# Designing a minibinder for an AsnC family regulator

The target is a putative transcriptional regulator of the AsnC family, from Pseudomonadota.

Target sequence: MTDAIDQLLINALMEDSRRSLKALAQISGLSAPSVSERLRRLEERGVLRGYTVEVDPRSFGYQLQAIVRIRPLPGQLQEVERQIVAIPEFTECDKVTGEDCFIARLHVRSMEQLDTLLDRLNVLAETNTAIIKKTPVKRRLPPME

Starting binder sequence: RRIIITVTNDDDDEDSDRILAIFRRWRRRRRRRLRRGRRRYRFFSTVSSSGGSTTYTFYFYFD

The predicted pose of the binder on its target:
């Protein structure tokens, strides 16, 4: 699916996504047109899905993060999912196997905001919230090999 | 149906101190709201300490 050159380019972009074609060519030993073509193919195949920026939510007053386990009441699974999707303070959410349960990451500006959001969900679900102290590993790519 | 909130404070950790200060203010305000509110919550908490860490778990039960 990807060869060693592709992996080198991916690693280089993960270190600094603003690297130019010229810099990538120097790193890979290819011409800039060859690098451009490889990147185009990686994008077409969905291997390289996009470029983004990382922003610290604390800059916008989000002082707290929490992991929230959400267990819908019987018959409420789809409505709870819809509510989670509609609440932008949830930045990630996974529905996990086993008992019907969502595990979500929540950013709030205050405990009052957290309390309000949890009360809203509690109409339809039980919740178990752990306040995040630290995130030793941010989202990253697992090993390519 | 339950709401459970867990907060941990580690000694000598600035992030823990900040979180604990925010939590203590919220707990004081939440307690006042329960006294003035029309909803009944059964509420209790547990505290456990181990090796310089203190964990607070709050249980809110209603209906």
């Amino acid at each position: 699916m990807t060869d060693a050159i592709d992996q080198l380019l991916i690693n280089a972009l993960m270190e600094d996504s603003r690297r130019s074609l010229k810099a990538l060519a120097q790193i890979s030993g290819l011409s800039a047109p060859s690098v451009s073509e490889r990147l185009r193919r990686l994008e077409e195949r969905g291997v390289l899905r996009g470029y983004t920026v990382e922003v610290d939510p604390r800059s916008f007053g989000y002082q707290l993060q929490a992991i929230v386990r959400i267990r819908p009441l019987p018959g409420q699974l789809q409505e709870v999912e819809r509510q989670i999707v509609a609440i932008p303070e949830f930045t990630e959410c996974d529905k996990v196997t086993g008992e019907d349960c969502f595990i979500a990451r929540l950013h709030v500006r205050s405990m009052e905001q957290l309390d309000t959001l949890l009360d809203r969900l509690n109409v339809l679900a039980e919740t178990n919230t752990a306040i995040i102290k630290k995130t030793p590993v941010k989202r990253r790519l697992p090993p390519m090999e | 149906r339950r709401i459970i909130i867990t907060v941990t404070n580690d000694d000598d950790d600035e992030d823990s101190d900040r979180i604990l200060a925010i939590f203590r203010r919220w707990r004081r305000r939440r307690r006042r709201r329960l006294r003035r509110g029309r909803r009944r919550y059964r509420f209790f908490s547990t505290v456990s300490s181990s090796g310089g860490s203190t964990t607070y778990t709050f249980y809110f039960y209603f209906d």

All structures and binding effects here are computed, so treat them as plausible estimates rather than measurements.

## Variant 1

Q: What happens when the starting binder, the first baseline, has tryptophan in place of Arg18 and asparagine in place of Phe62?

A: It is predicted to bind worse, and neither change is kept. Position 18 lies in the binder's helix and position 62 in its third strand. Neither design can be placed reliably on the target, so contacts offer no explanation.

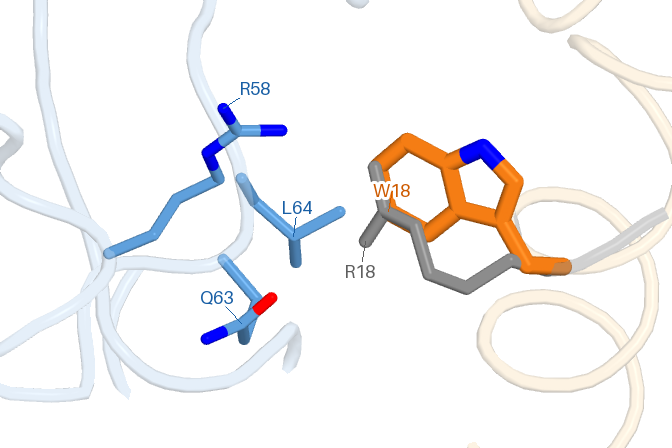
Tryptophan (orange) in place of binder Arg18 (gray), with target Arg58, Gln63 and Leu64 in blue. Dashes in these pictures mark polar contacts in a single prediction; a bond that most other predictions lack is treated as absent in the text.

## Variant 2

Q: How does the binder fare with phenylalanine in place of Arg1, asparagine in place of Ile4, tyrosine in place of Asp10 and histidine in place of Arg30?

A: It comes out behind in the prediction, and the baseline stays. Three changes fall in the first strand and the last in the helix, but how they meet the target is uncertain.

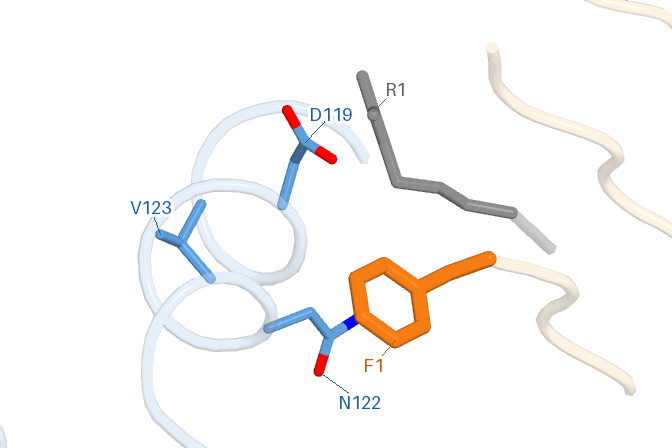
Phenylalanine in place of binder Arg1, with target Asp119, Asn122 and Val123, and the old binder overlaid on the new pose.

## Variant 3

Q: What about tryptophan in place of Ile19 and valine in place of Trp26, both in the binder's helix?

A: The modelled interaction gets weaker, so both are dropped. The helix gains a bulky ring at one site and loses one at another, with no dependable pose to show which matters.

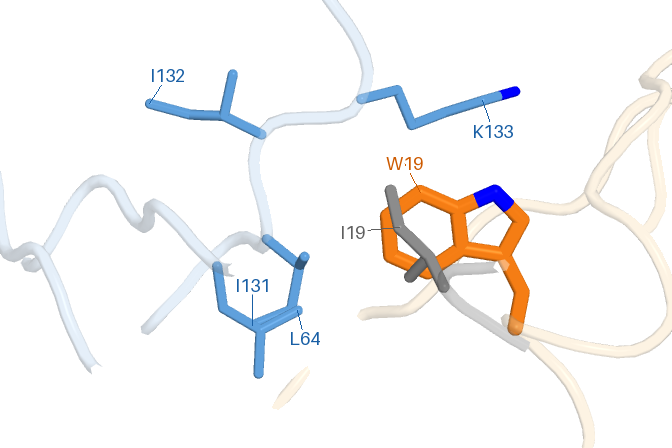
Tryptophan in place of binder Ile19, with target Leu64, Ile131, Ile132 and Lys133.

## Variant 4

Q: What if the binder takes leucine in place of Ile4, asparagine in place of Arg29 and tyrosine in place of Arg33?

A: By the model, it is less likely to bind, and nothing carries forward. The first strand loses a beta-branched residue, a type that generally suits strands, and the helix loses two positive charges. The placement remains too uncertain to assign a cause.

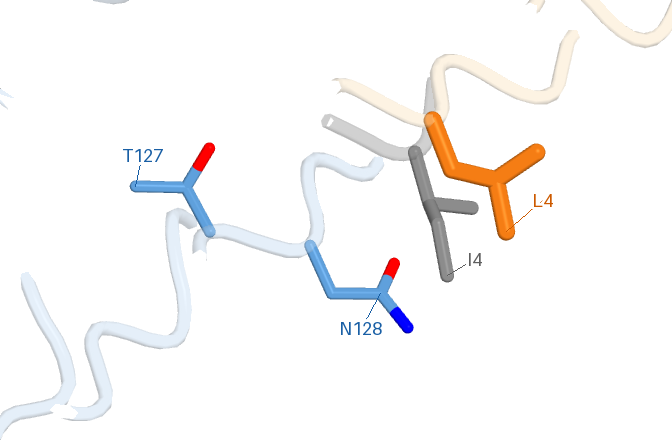
Leucine in place of binder Ile4, with target Thr127 and Asn128.

## Variant 5

Q: What follows from glutamine in place of the binder's Ile3, lysine in place of Arg30 and glycine in place of Arg38?

A: Predicted binding is about the same, and the starting design remains the baseline. These changes, in the first strand, the helix and a loop respectively, leave the binder's position unresolved.

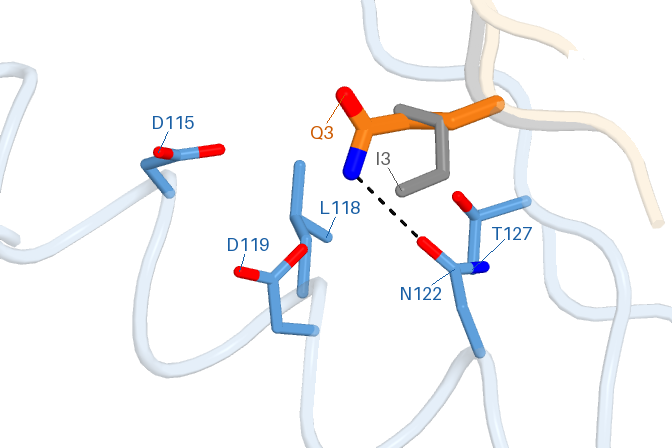
Glutamine in place of binder Ile3, with target Leu118, Asp119 and Asn122.

## Variant 6

Q: What do tyrosine in place of the binder's Asp10 and histidine in place of Arg30 do without the rest of variant 2?

A: The pair is expected to reduce affinity and is not kept. It removes a charge each from the first strand and the helix, but there are no trustworthy contacts to interpret.

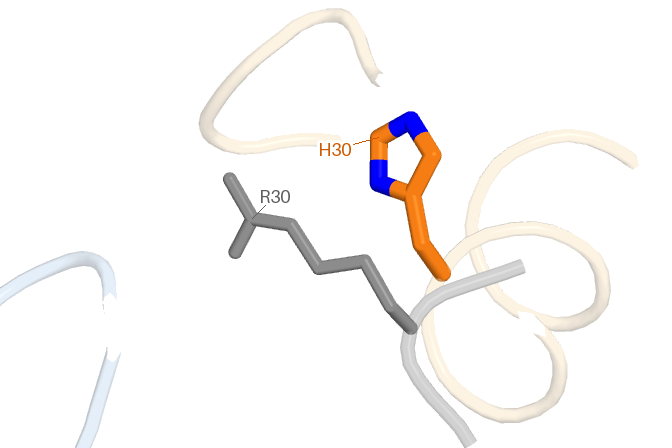
Histidine in place of binder Arg30, with the old binder overlaid on the new pose and no target residue near enough to draw.

## Variant 7

Q: How does the binder respond to valine in place of Ile5 and glutamine in place of Ile19?

A: It is predicted to bind better, and both changes enter the baseline. The binder now has a credible position on the target. Its first strand sets Val5 against target Ile131, while Gln19 in its helix grazes target Leu64 and Ile131. Valine keeps a strand-friendly shape with less bulk, and glutamine adds a polar tip. Either could be responsible.

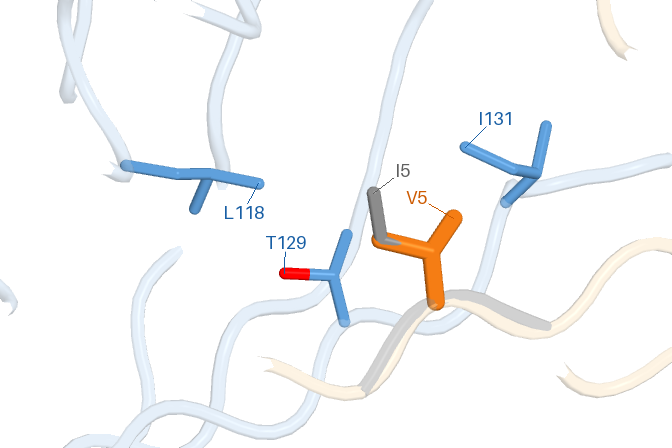
Valine in place of binder Ile5, with target Leu118, Thr129 and Ile131.

## Variant 8

Q: What happens with methionine in place of Val7 and glutamine in place of Asp10 in the binder's first strand?

A: The modelled interaction weakens, and the baseline stands. Binder Val7 rests on target Ile131 in the baseline, and binder Asp10 forms a salt bridge with target Lys133. The variant has no reliable pose. Neutral glutamine cannot supply that charge pairing, and the longer methionine may fit less well.

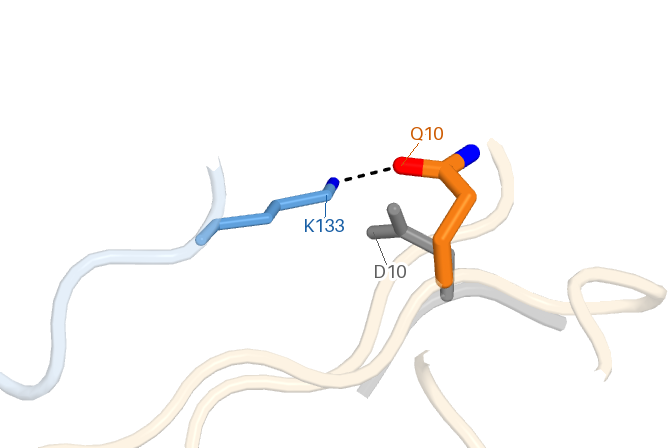
Glutamine in place of binder Asp10, with target Lys133.

## Variant 9

Q: What is the effect of serine in place of the binder's Thr6 and leucine in place of Ile22?

A: This variant comes out ahead in the prediction and becomes the baseline. Binder Ser6 keeps the backbone hydrogen bonds to target Thr129 and Ile131, a strand pairing that does not need threonine's methyl group. In the binder's helix, Leu22 touches target Met111 more lightly than isoleucine does, while binder Phe23 gains contact with target Leu114. That repacking may help, though neither change is isolated.

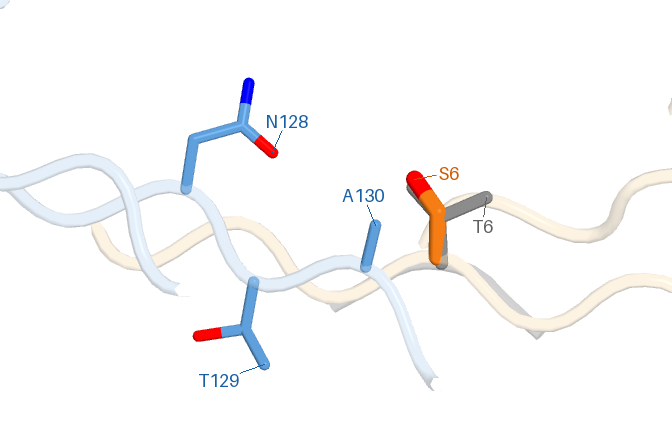
Serine in place of binder Thr6, with target Asn128, Thr129 and Ala130.

## Variant 10

Q: What if the binder has threonine in place of Ile4, serine in place of Asp10, phenylalanine in place of Trp26 and asparagine in place of Arg30?

A: It is predicted to bind far worse and is discarded. No dependable pose remains. In the baseline, binder Ile4 lies against target Asn128, and binder Trp26 rests on target Met111 while hydrogen bonding to target Asp115. Salt bridges join binder Asp10 to target Lys133, and binder Arg30 to target Asp115 and Asp119. Removing both charges and tryptophan's hydrogen bond donor plausibly undermines several anchors at once.

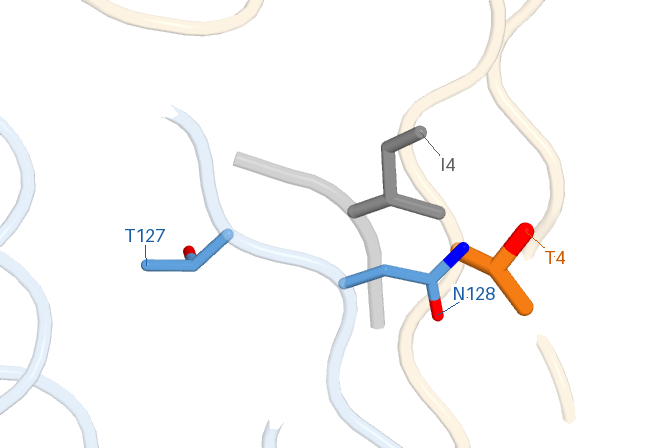
Threonine in place of binder Ile4, with target Thr127 and Asn128.

## Variant 11

Q: How about asparagine in place of the binder's Val5, glutamate in place of Asp10, lysine in place of Arg33 and glutamine in place of Ser53?

A: The model makes binding far less likely, so the baseline holds. The variant cannot be placed with confidence, although it retains the charges that pair binder Asp10 with target Lys133 and binder Arg33 with target Asp115 and Asp119. Ser53, in the binder's third strand, only grazes target Lys133. Polar asparagine may be poorly suited to position 5, near target Leu118, but the altered reach of the charged side chains could also matter.

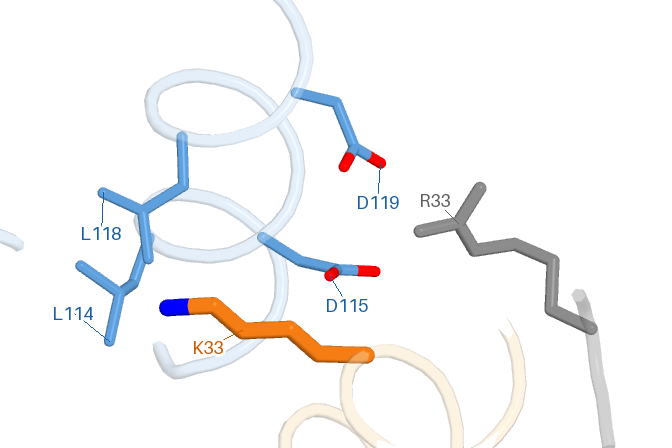
Lysine in place of binder Arg33, overlaid on the earlier design's pose, with target Leu114, Asp115, Leu118 and Asp119.

## Variant 12

Q: What comes of arginine in place of the binder's Ile3, isoleucine in place of Gln19, serine in place of Phe44 and threonine in place of Ser48?

A: These changes are expected to reduce affinity, and none is kept. The pose becomes uncertain. Binder Ile3 sits against target Leu118 and Asn122 in the baseline, where a charged side chain may fit poorly. Position 19 also reverts to its starting residue. Positions 44 and 48, in the second strand, have no lasting target contact but could affect the fold.

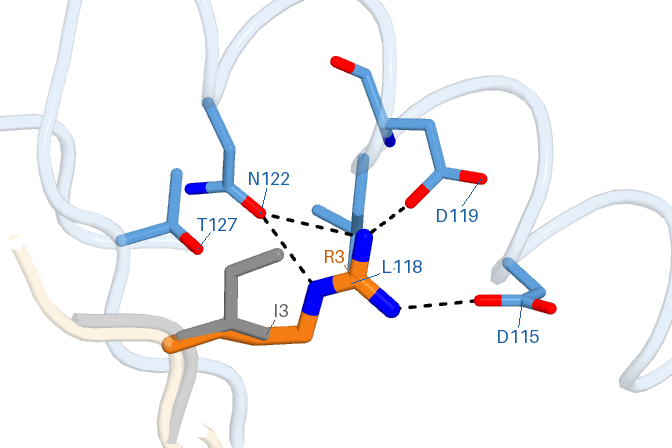
Arginine in place of binder Ile3, with target Leu118, Asp119 and Asn122.

## Variant 13

Q: How does the binder fare with methionine in place of both Ile3 and Leu22, and valine in place of Phe23?

A: The modelled interaction gets stronger, and all three join the baseline. Binder Met3 keeps the contacts with target Leu118 and Asn122 and also reaches Asp119. Binder Met22 trades a light touch on target Met111 for packing against Leu64. The smaller Val23 holds on to target Met111 but gives up Leu64, Leu114 and Ile131.

Elsewhere, binder Val7 gains contact with target Ile131 and binder Gln19 hydrogen bonds to the backbone of target Ile132, while binder Arg39 loses its bond to target Asn122. Flexible methionines and less bulk at position 23 may together let the binder settle more snugly.

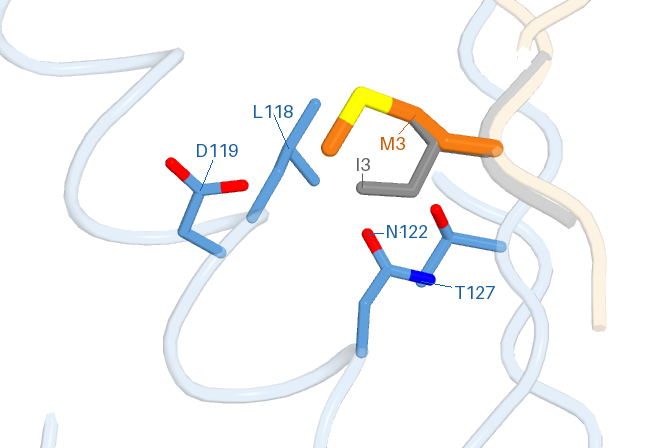
Methionine in place of binder Ile3, with target Leu118, Asp119, Asn122 and Thr127.

## Variant 14

Q: What happens with tryptophan in place of the binder's Met3 and tyrosine in place of Arg30?

A: The variant falls far behind in the prediction and is set aside. Binder Trp3 still meets target Leu118, but exchanges Asp119 and Asn122 for Leu114, Asp115 and Thr127. Binder Tyr30 touches target Asp115 and hydrogen bonds to Asp119, without arginine's salt bridges.

Binder Trp26 gains contact with target Glu112, but hydrogen bonds disappear between binder Arg2 and target Asn122, and between binder Ser6's side chain and target Thr129. The lost charge, a strand disturbed by the large ring, or both could explain the result.

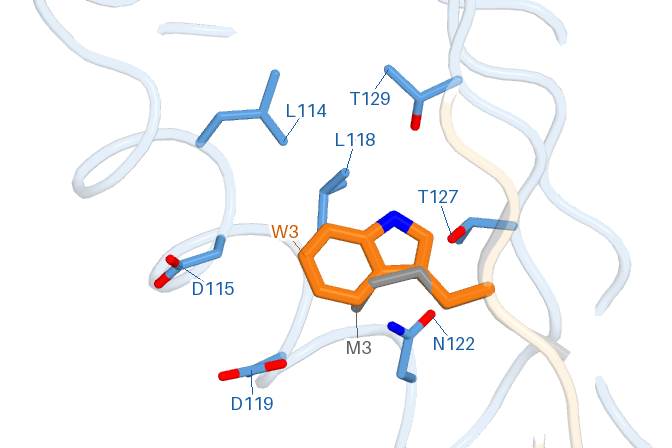
Tryptophan in place of binder Met3, with target Leu114, Asp115, Leu118 and Thr127.

## Variant 15

Q: What if the binder takes glutamate in place of Asp15, lysine in place of Arg30, and arginine in place of both Phe44 and Ser49?

A: The set is expected to enhance affinity and carries forward. In the binder's helix, Glu15 forms a salt bridge with target Arg58 that the shorter aspartate lacks. Binder Lys30 preserves the bridges to target Asp115 and Asp119 and adds packing against Asp115. Positions 44 and 49 make no consistent target contact before or after. No single change can be credited.

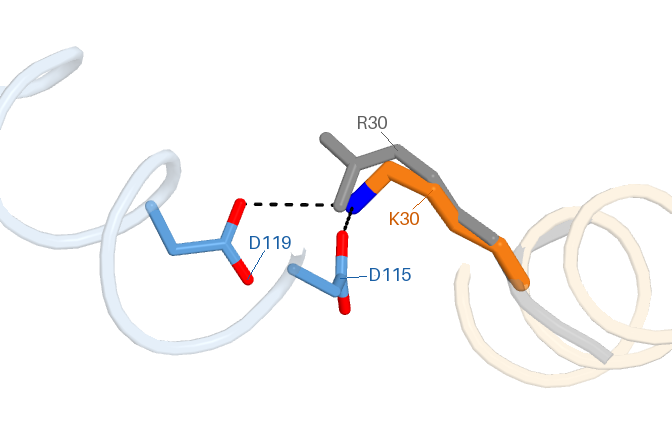
Lysine in place of binder Arg30, with target Asp115 and Asp119.

## Variant 16

Q: What about asparagine in place of the binder's Ile4, with methionine in place of both Ser6 and Trp26?

A: Predicted binding is much worse, and the baseline stays. The variant has no reliable placement. In the baseline, binder Ile4 and Ser6 pair through their backbones with target Thr127, Thr129 and Ile131, an arrangement that asparagine, a poor strand former, may unsettle. Methionine also lacks the side-chain donors that link binder Ser6 to target Thr129 and binder Trp26 to target Asp115.

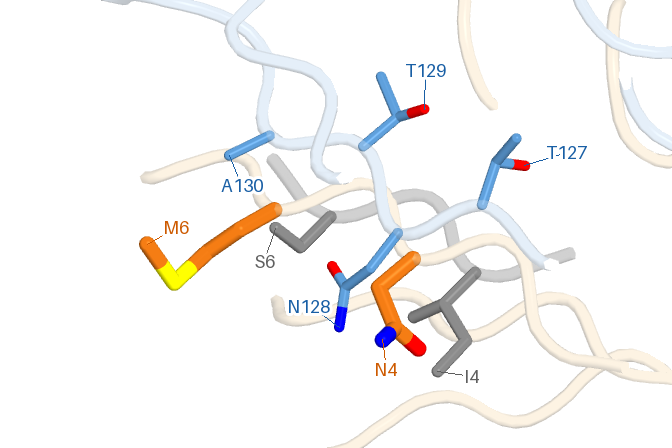
Asparagine in place of binder Ile4 and methionine in place of Ser6, with target Thr127, Asn128, Thr129 and Ala130.

## Variant 17

Q: What follows from alanine in place of the binder's Val7 and leucine in place of Val23?

A: By the model, binding becomes less likely, so neither is kept. Binder Ala7 still meets target Ile131, while binder Leu23 only skims target Met111. Binder Met22 shifts from target Gln63 toward Met111, and binder Glu15 loses its bridge to target Arg58. Alanine's smaller surface or a shifted helix may loosen the fit.

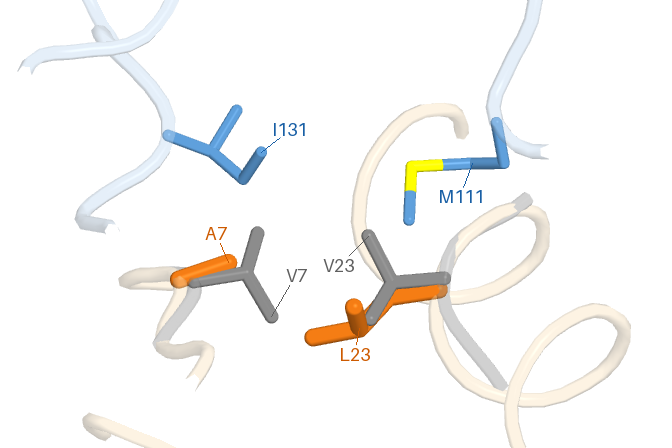
Alanine in place of binder Val7 and leucine in place of Val23, with target Met111 and Ile131.

## Variant 18

Q: How does the binder respond to glycine in place of Asp12 and leucine in place of Met22?

A: It comes out roughly level in the prediction, leaving the baseline unchanged. Loop position 12 has no stable target contact with either residue. Binder Leu22 merely brushes target Leu64 and Met111, whereas methionine lies against target Gln63 and Leu64. The bridge from binder Glu15 to target Arg58 also disappears, suggesting that neither it nor that packing is essential.

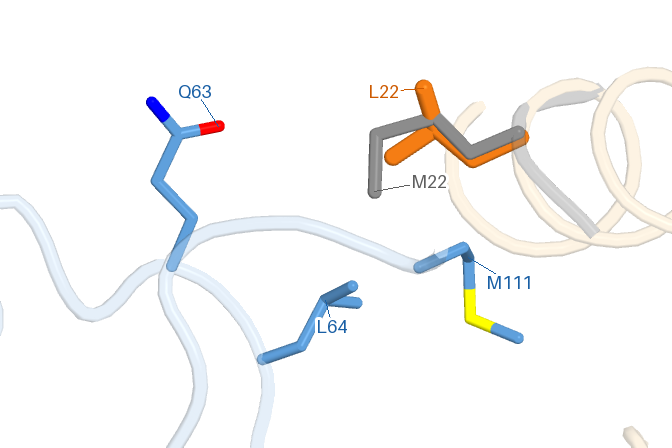
Leucine in place of binder Met22, with target Gln63, Leu64 and Met111.

## Variant 19

Q: What is the effect of threonine in place of both Ile4 and Ser48 of the binder, and isoleucine in place of both Val5 and Gln19?

A: The modelled interaction gets weaker, and the changes are dropped. Binder Thr4 keeps the strand pairing and contact with target Asn128. Binder Ile5 exchanges valine's faint contacts for packing on target Ile131, and position 48 still has no steady partner. Binder Ile19 meets target Leu64 but cannot make glutamine's hydrogen bond to target Ile132.

Binder Trp26 gains contact with target Glu112, while binder Arg2 loses its hydrogen bond to target Asn122 and its packing and salt bridge with Glu126. The polar losses may outweigh the added packing.

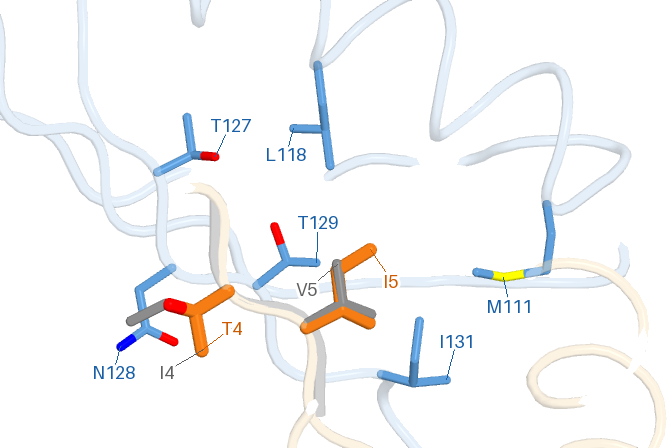
Threonine in place of binder Ile4 and isoleucine in place of Val5, with target Thr127, Asn128, Thr129 and Ile131.

## The best design

Variant 15 is the best overall and includes the changes accumulated through variants 7, 9 and 13. It is predicted to bind far better than the start, with a confidently modelled interface.

Final binder sequence: RRMIVSVTNDDDDEESDRQLAMVRRWRRRKRRRLRRGRRRYRFRSTVSRSGGSTTYTFYFYFD

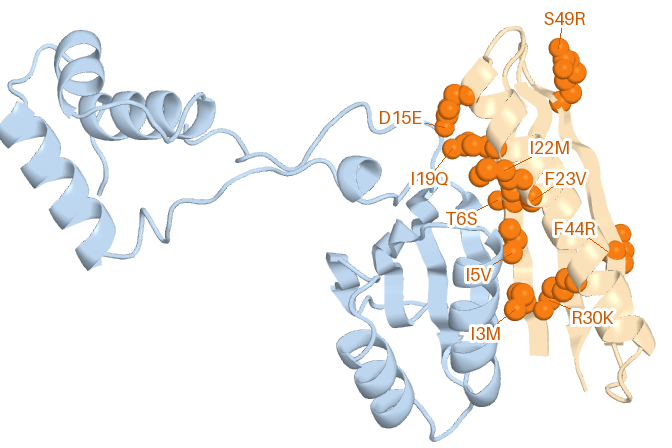
The whole final complex, with the target pale blue, the binder pale orange and side chains that differ from the start as orange spheres.

## What this target wants from a binder

The predictions favor a binder strand whose backbone, at positions 2, 4 and 6, pairs with target Thr127, Thr129 and Ile131. Along it, they favor moderately sized hydrophobic residues: Met3 against target Leu118, Ile4 against target Asn128, Val7 against target Ile131, and valine at position 5. Charges flank this stretch, with binder Arg2 meeting target Glu126 and binder Asp10 meeting target Lys133.

In the binder's helix, they favor a hydrogen-bonding glutamine at 19, methionine or leucine at 22, compact valine at 23, and tryptophan at 26 to engage target Met111 and Asp115. Positive side chains at 29, 30 and 33 complement target Glu112, Asp115 and Asp119.

The predictions argue against neutralizing binder positions 10 and 30, replacing Trp26, or putting arginine or tryptophan at 3, asparagine at 4 or 5, or isoleucine at 19. Because every variant combines changes, these preferences at individual positions remain inferences.